The starting design is a 65-residue minibinder whose three β-strands lie against a single-stranded DNA binding protein from Caudoviricetes.

Target sequence: MEKLSFTGHRPQYLGGFSPEAKRRLYTFAHRRLLRLETDTEIWVGCALGFDMAIATAAIEQGHRVVSCLPFPGFNKLWKISSVFELDGLLNKSHEVHIVTSKEDWVHMDGQEVFALNKRNHFMVDNTDRLVALCCGAPSGTQNCIDYAYKNGKSIEHWWKDWQRFNERNKIKARK

Starting design: MKKYEYIVYYFPGKDDDGEVKYVVILLIPPVSKPNKYKVFVKTVDTKEDAEKLVEKLRELVESLN

Predicted starting complex, target first:
Amino acid sequence: MEKLSFTGHRPQYLGGFSPEAKRRLYTFAHRRLLRLETDTEIWVGCALGFDMAIATAAIEQGHRVVSCLPFPGFNKLWKISSVFELDGLLNKSHEVHIVTSKEDWVHMDGQEVFALNKRNHFMVDNTDRLVALCCGAPSGTQNCIDYAYKNGKSIEHWWKDWQRFNERNKIKARK
Amino acid sequence: MKKYEYIVYYFPGKDDDGEVKYVVILLIPPVSKPNKYKVFVKTVDTKEDAEKLVEKLRELVESLN
């Protein structure tokens, strides 16, 4: 069984927060996942955007999903509908990890970036390779890519596939 | 004898109108599968109500341990 970690941009880099943008991202994720062996185990960080699209599509396709959270309350100030969506995803996940410890949570205010990076590194460390949806901008996603590279993990980049997917949709929409 | 390692907490979230409400979460693993949490989620109107619900949920789980 191959284990894949997924890392990618938040919605603002992926067409925004509209239902149409979310549906497009989900459709992309769904089609890309169909290329994987059916017994591939999918690891996600549960951030809005690419992570949620991958997790949702992977569960629908019957993959084992491992969800990795940086700390309790990492999703504060999310729309409540998104919180409930994550709740449903976590209940369908094969495993759920909260990567930081109770000792870390006492000091979490001001340490969120450290916890997010620790979550990403935990995912990379426990999987065979990384799939990334990143335009190359400095980001937590780029940090995850750099970590995977330094640790000898294979990295598959889907950004060009995302761009081609969107170009094809523009052509279809003009019809 | 193994006790449940549960996690209970709350945080602010935004409703459809953009108003702040409080989300209360309880994570309980089954005794036989400590890495597979069951998630209970409920929203309440105030921070005080969230704190009260967190304490009630903590008390409930501790009574089972």
């Amino acid at each position: 069984m191959e284990k894949l970690s997924f890392t990618g941009h938040r919605p603002q880099y992926l067409g925004g927060f509209s239902p149409e943008a979310k549906r497009r991202l989900y459709t992309f994720a769904h089609r890309r996942l169909l290329r994987l062996e059916t017994d591939t185990e999918i690891w996600v960080g549960c951030a809005l955007g690419f992570d949620m699209a991958i997790a949702t599509a992977a569960i629908e396709q019957g993959h084992r999903v491992v969800s990795c959270l940086p700390f309790p309350g990492f999703n504060k100030l999310w729309k409540i509908s998104s919180v409930f969506e994550l709740d449903g995803l976590l209940n369908k996940s094969h495993e759920v990890h909260i990567v930081t410890s109770k000792e870390d949570w006492v000091h979490m205010d001001g340490q969120e970036v450290f916890a997010l990076n620790k979550r990403n590194h935990f995912m990379v460390d426990n999987t065979d390779r990384l799939v990334a949806l990143c335009c190359g901008a400095p980001s937590g996603t780029q940090n995850c890519i750099d970590y995977a590279y330094k640790n000898g993990k294979s990295i598959e980049h889907w950004w060009k596939d995302w761009q081609r997917f969107n170009e094809r949709n523009k052509i279809k929409a003009r019809k | 004898m193994k006790k449940y390692e549960y996690i209970v907490y709350y945080f602010p979230g935004k409703d459809d109108d953009g108003e702040v409400k409080y989300v209360v979460i309880l994570l309980i693993p089954p005794v036989s599968k400590p890495n597979k949490y069951k998630v209970f989620v409920k929203t309440v109107d105030t921070k005080e109500d969230a704190e009260k619900l967190v304490e009630k949920l903590r008390e409930l789980v501790e009574s089972l341990n």

The binder's first strand runs from target Trp105 past Pro72 to the loop around Lys76. Its third strand rests on the target helix bearing Ile80, Phe84 and Asp87, and a binder loop makes a backbone hydrogen bond with target Val96. All structures and binding outcomes here are computed, not measured. Every mutation is in the binder and is made on the running best, initially the starting design.

## G13M, K14Y

Gly13 grazes target Leu77, Trp78 and Ile80, while Lys14 makes backbone hydrogen bonds with the latter two. This mutant's predicted binding is far weaker than that of the running best. No reliable pose emerges, perhaps because larger side chains disturb the close backbone approach.

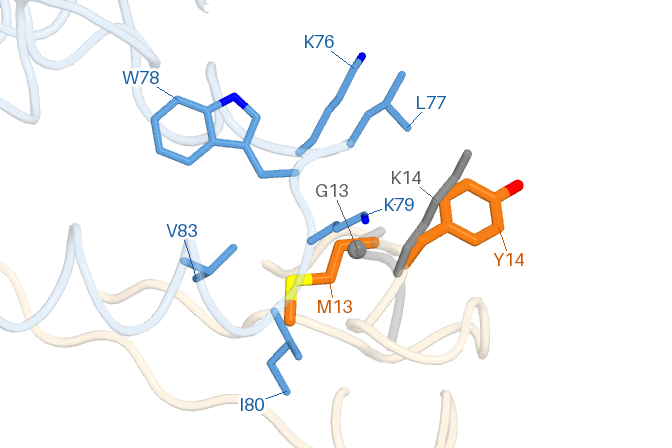
G13M and K14Y near target Leu77, Trp78 and Ile80, with old side chains gray, new ones orange and target residues blue. The close-ups each come from a single predicted structure, whose polar contacts are dashed; the text counts only contacts that most of the models share.

## G13N, K14R, D45S

The same pair changes along with Asp45, which has no steady target contact. This binder is predicted to bind more weakly than the running best. Its placement is uncertain; arginine preserves the charge, so losing glycine's flexibility is one possible cause.

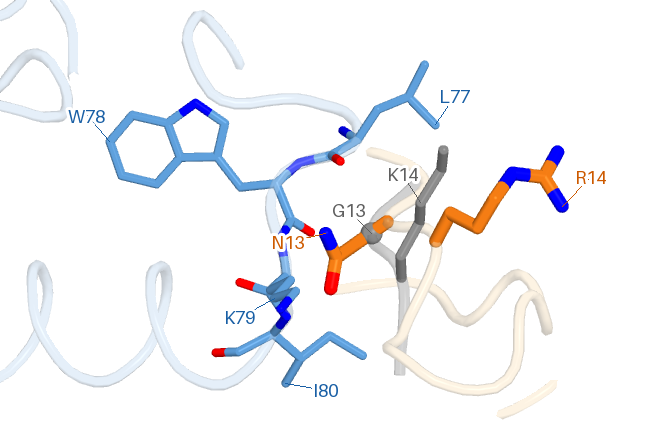
G13N and K14R, superposed on the earlier pose, near target Leu77 and Trp78.

## Y9K, F11A

Tyr9 packs against target Pro72 and Gly73, and Phe11 against target Gly73, Asn75, Lys76 and Val83. The mutations appear highly detrimental to predicted binding. The mutant docks unconvincingly, probably for want of two broad rings covering this loop.

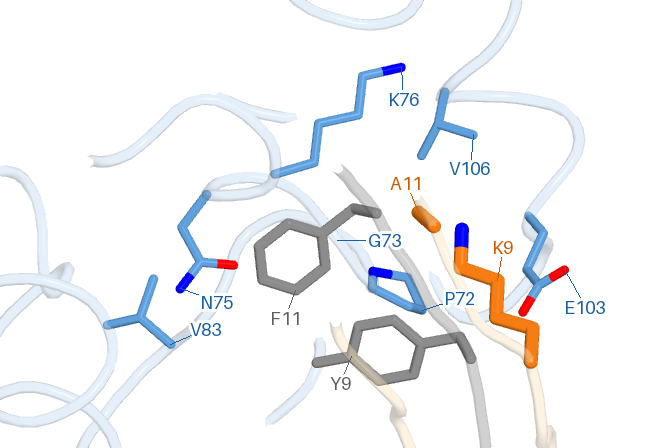
Y9K and F11A near target Pro72, Gly73 and Lys76.

## P12E, K38M

Pro12 rests on target Lys76 and Leu77, with a backbone hydrogen bond to the latter; Lys38 brushes target Asn91. With these mutations in place, the binder is predicted to underperform the running best badly. No clear pose forms. Proline's rigidity may help shape the strand.

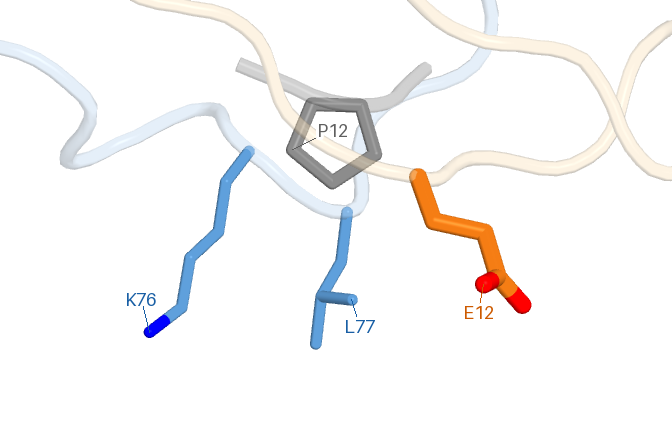
P12E near target Lys76 and Leu77.

## Y6F, Y9Q

Tyr6 just reaches target Lys102, and Tyr9 covers target Pro72 and Gly73. Modelled binding deteriorates sharply, leaving no dependable pose. Y6F removes only a hydroxyl, so the missing ring at position 9 is the likelier cause.

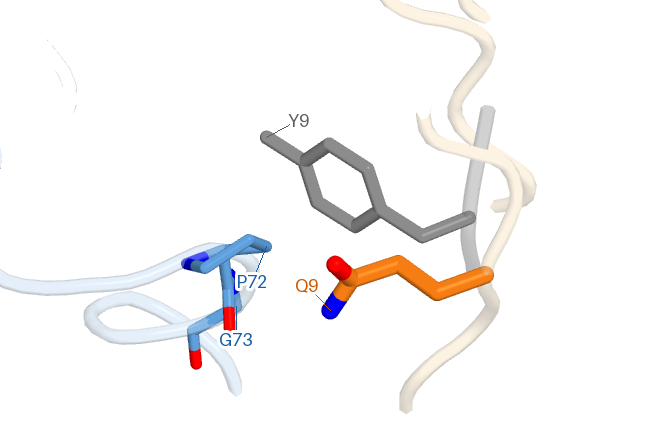
Y9Q near target Pro72 and Gly73.

## Y9V, P12I

Aliphatic residues replace Tyr9, on target Pro72, and Pro12, on target Lys76 and Leu77. Against the running best, this mutant loses heavily on predicted affinity. Its position is unresolved, suggesting that hydrophobicity alone cannot replace the shape of one or both residues.

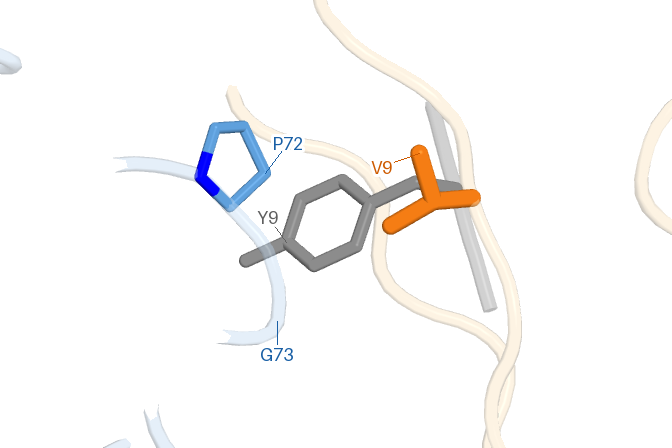
Y9V near target Pro72 and Gly73.

## P12Y, Y37R

Pro12 contacts target Lys76 and Leu77, while Tyr37 lies on target Val96. Computed binding is weaker than that of the running best. The binder docks differently: Tyr12 skims target Val96 and Ile98, and Arg37 hydrogen-bonds to the backbone of target Lys76 and Trp78. The two positions roughly trade partners, apparently for a poorer fit.

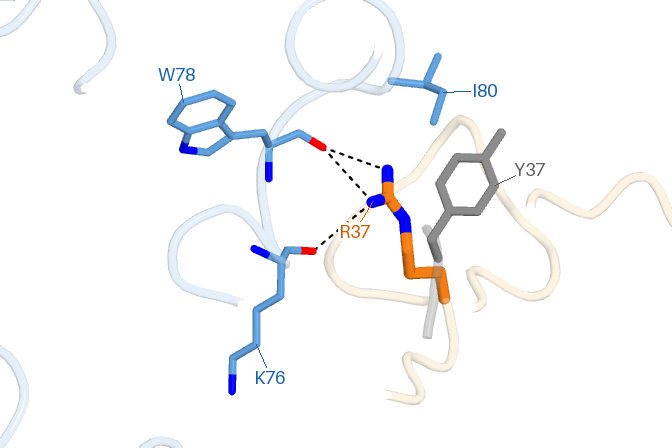
Y37R near target Lys76 and Trp78, with the earlier binder superposed.

## P12Y, G13V

Pro12 and Gly13 both sit beside target Leu77. This binder is expected to bind far more weakly than the running best. It finds no convincing pose, possibly because proline and glycine allow a backbone shape that bulkier residues disfavor.

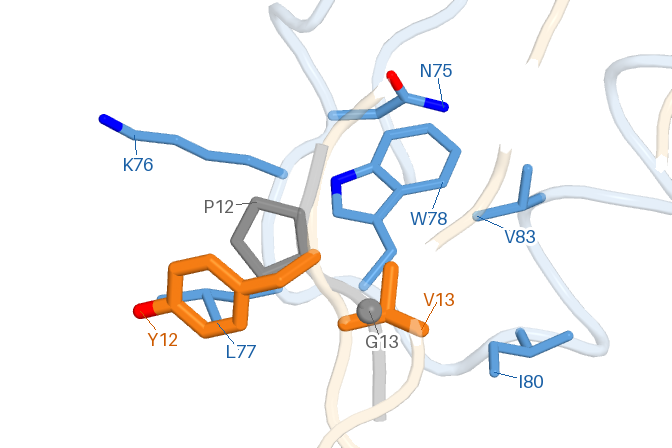
P12Y and G13V, superposed on the earlier pose, near target Lys76 and Leu77.

## D15E, L27F

Asp15 only grazes target Ile80, as Leu27 does target Ile98. The mutations appear highly beneficial to predicted binding, and both are carried forward. Glu15 packs on target Ile80 and Phe27 on target Leu69 and Ile98, so both larger side chains plausibly fill gaps. Binder Asp16 gains a hydrogen bond to target Ser81, though Pro12 loses its bond to target Leu77.

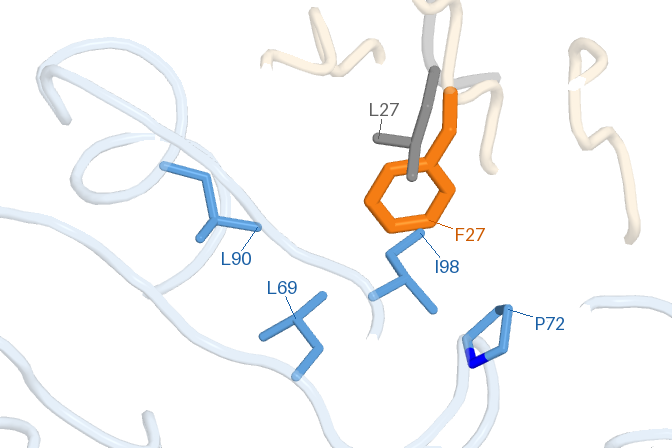
L27F near target Leu69, Leu90 and Ile98.

## E15I, V41K, T43M

Glu15 touches target Ile80, Val41 target Phe84 and Asp87, and Thr43 target Ile80 and Phe84. With these mutations in place, the binder falls far short of the running best in predicted binding. No pose is trustworthy; longer side chains at 41 and 43 may crowd the helix.

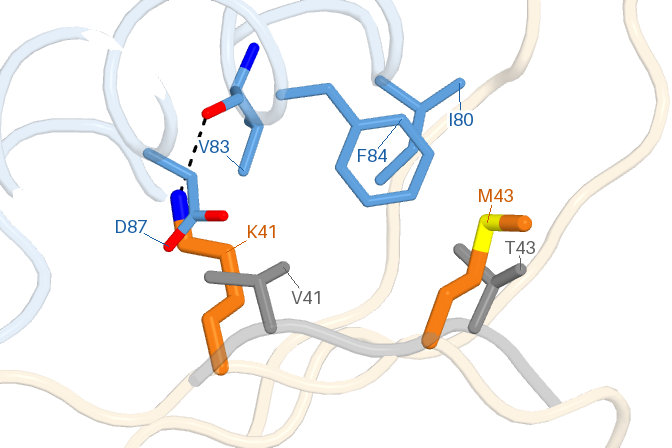
V41K and T43M near target Ile80, Phe84 and Asp87.

## E15T, I25T

Glu15 packs on target Ile80, and Ile25 brushes target Val83. Predicted binding holds about steady, and the running best stays. Thr15 hardly reaches the target, Thr25 loses contact, and binder Phe11 regains target Val83. Glu15's packing seems dispensable, pointing to Phe27 as the main source of the earlier gain.

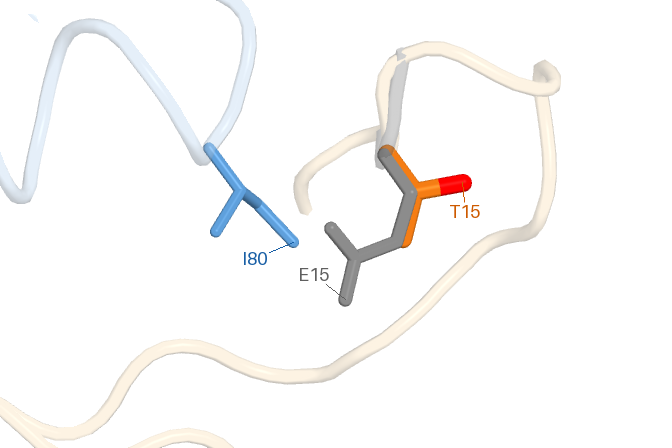
E15T near target Ile80.

## I7F, V31K

Ile7 now packs only on target Pro72, and Val31 has no steady contact. This mutant wins on predicted affinity and becomes the running best. Phe7 spans target Pro72, Ile98, Lys102 and Trp105, and binder Tyr9 also reaches that tryptophan. Lys31 stays clear, so the ring filling this largely nonpolar patch is the likely reason.

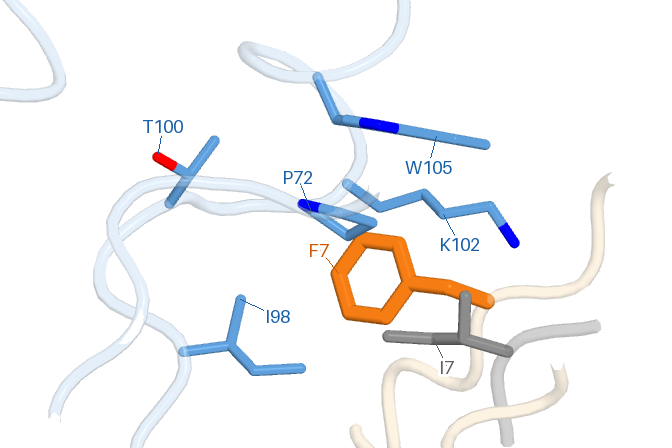
I7F near target Pro72, Ile98, Lys102 and Trp105.

## E19D, P29R, K42L

Glu19 and Pro29 have no steady target contact, and Lys42 skims target Phe84. Modelled binding is stronger than that of the running best, so all three mutations are kept. Their own contacts are essentially unchanged and do not explain the gain. Elsewhere, binder Asn35 and Lys36 gain hydrogen bonds to target Glu95 and the His94 backbone, respectively.

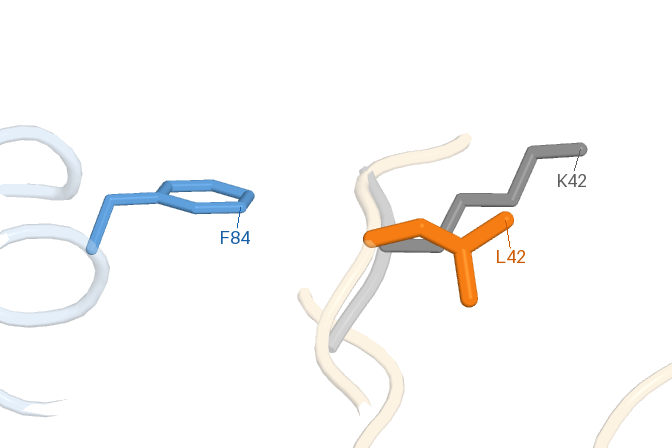
K42L near target Phe84.

## V39Q, V41K

Val39 packs on target Asp87 and Leu90, and Val41 on target Phe84 and Asp87. This binder is predicted to bind far more weakly than the running best. It has no settled pose. Although lysine could pair with the aspartate, compact valines probably fit this helix better.

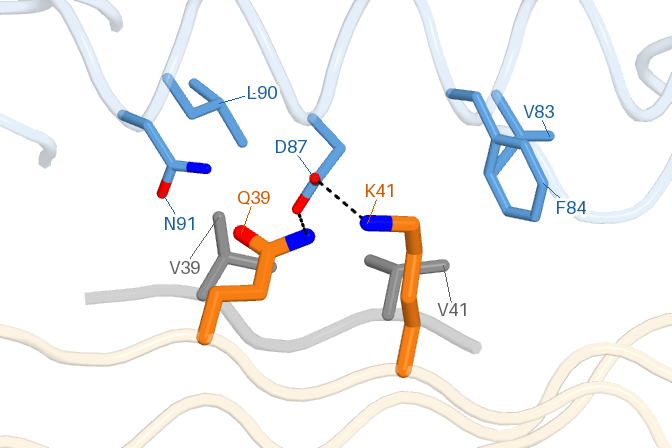
V39Q and V41K near target Phe84, Asp87 and Leu90.

## F7I, F27Q

Phe7 covers target Pro72, Ile98, Lys102 and Trp105; Phe27 covers target Leu69, Leu90 and Ile98. The mutations appear very damaging to predicted binding. Ile7 keeps only target Pro72 and Gln27 only target Ile98, which likely leaves the hydrophobic surface poorly covered.

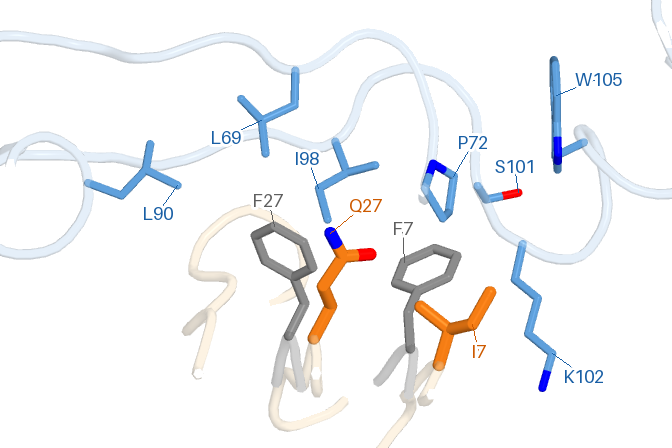
F7I and F27Q near target Leu69, Pro72, Ile98 and Trp105.

## F7I, F27K

The same rings, both touching target Ile98, become isoleucine and lysine. With these in place, the binder greatly underperforms the running best in predicted binding. No credible pose remains, perhaps because a charge facing the target's leucines compounds the lost packing.

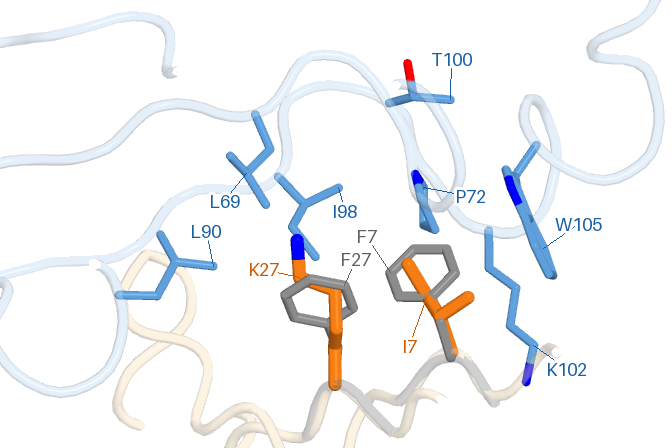
F7I and F27K, superposed on the earlier pose, near target Leu69, Leu90 and Ile98.

## K14R, L42P

Lys14 makes a backbone hydrogen bond with target Ile80, and Leu42 grazes target Phe84. Computed binding deteriorates. Arg14 keeps that bond and adds one to the backbone of target Leu77, but Pro42 makes no contact, and binder Lys21 and Thr43 come off target Ile80. Proline, lacking a backbone NH, may distort the third strand.

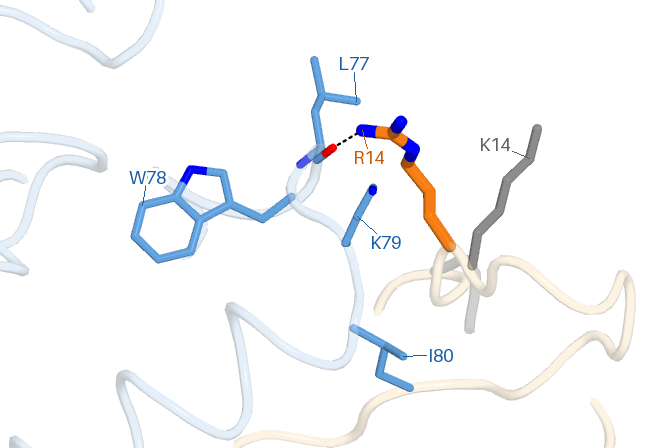
K14R near target Leu77 and Ile80.

## G13L, K14F

Gly13 brushes target Ile80 beside Lys14's backbone bond to it. Against the running best, this mutant loses by a wide margin on predicted affinity. Leu13 packs on target Ile80, but Phe14 loses the bond, and binder Lys21 and Val23 leave that isoleucine. The added bulk seems to displace more than it contributes.

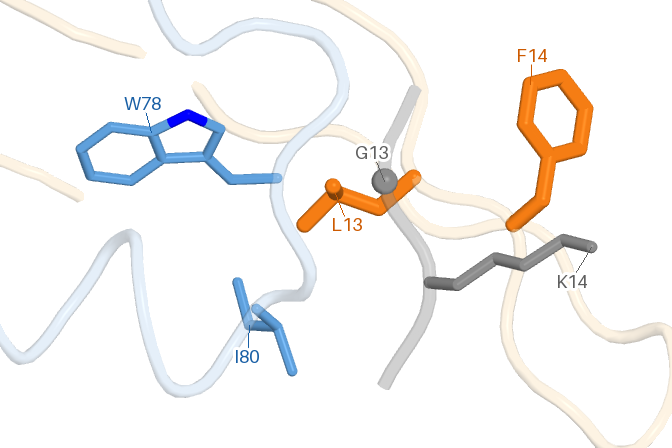
G13L and K14F near target Trp78 and Ile80.

## K36Q, Y37D

Lys36 hydrogen-bonds to the backbone of target His94. Tyr37 packs on target Val96 and Ile98 and pairs backbones with the valine. Predicted binding is far weaker than that of the running best. Gln36 merely grazes target Val96, while Asp37 keeps both packing partners but trades the backbone pairing for a bond to the target Ile98 backbone. Binder Phe7 loses target Ile98 and Lys102, suggesting that the loop helps seat the first strand.

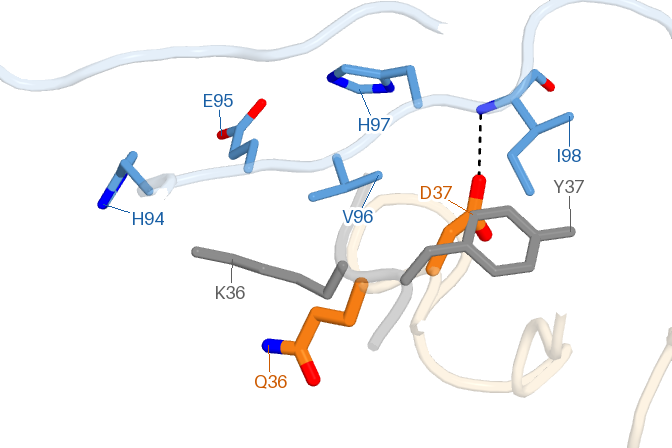
K36Q and Y37D near target His94, Val96 and Ile98.

## What this target wants

The best design carries I7F, D15E, E19D, L27F, P29R, V31K and K42L. It is predicted to bind far better than the start, with a confidently modelled interface.

Final design: MKKYEYFVYYFPGKEDDGDVKYVVILFIRPKSKPNKYKVFVLTVDTKEDAEKLVEKLRELVESLN

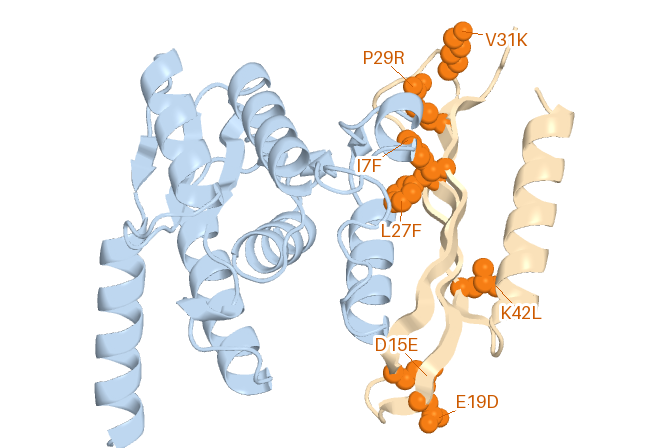
The final complex, with the target pale blue, the binder pale orange and side chains that differ from the start as orange spheres.

The predictions favor aromatic rings at binder positions 7 and 27, over target Leu69, Pro72, Leu90, Ile98 and Trp105, and at 9 and 11, along the loop from target Pro72 to Lys76. Compact Val39, Val41 and Thr43 suit the target helix. Binder Asn35, Lys36 and Tyr37 hold target His94 to Ile98 through hydrogen bonds and packing, while position 15 accepts glutamate or threonine.

Because the mutations come in groups, individual effects remain inferences. Still, the predictions favor keeping Pro12, Gly13 and Lys14, and avoiding bulk there, polar or charged replacements for the rings, long polar side chains against the helix, and proline in the third strand.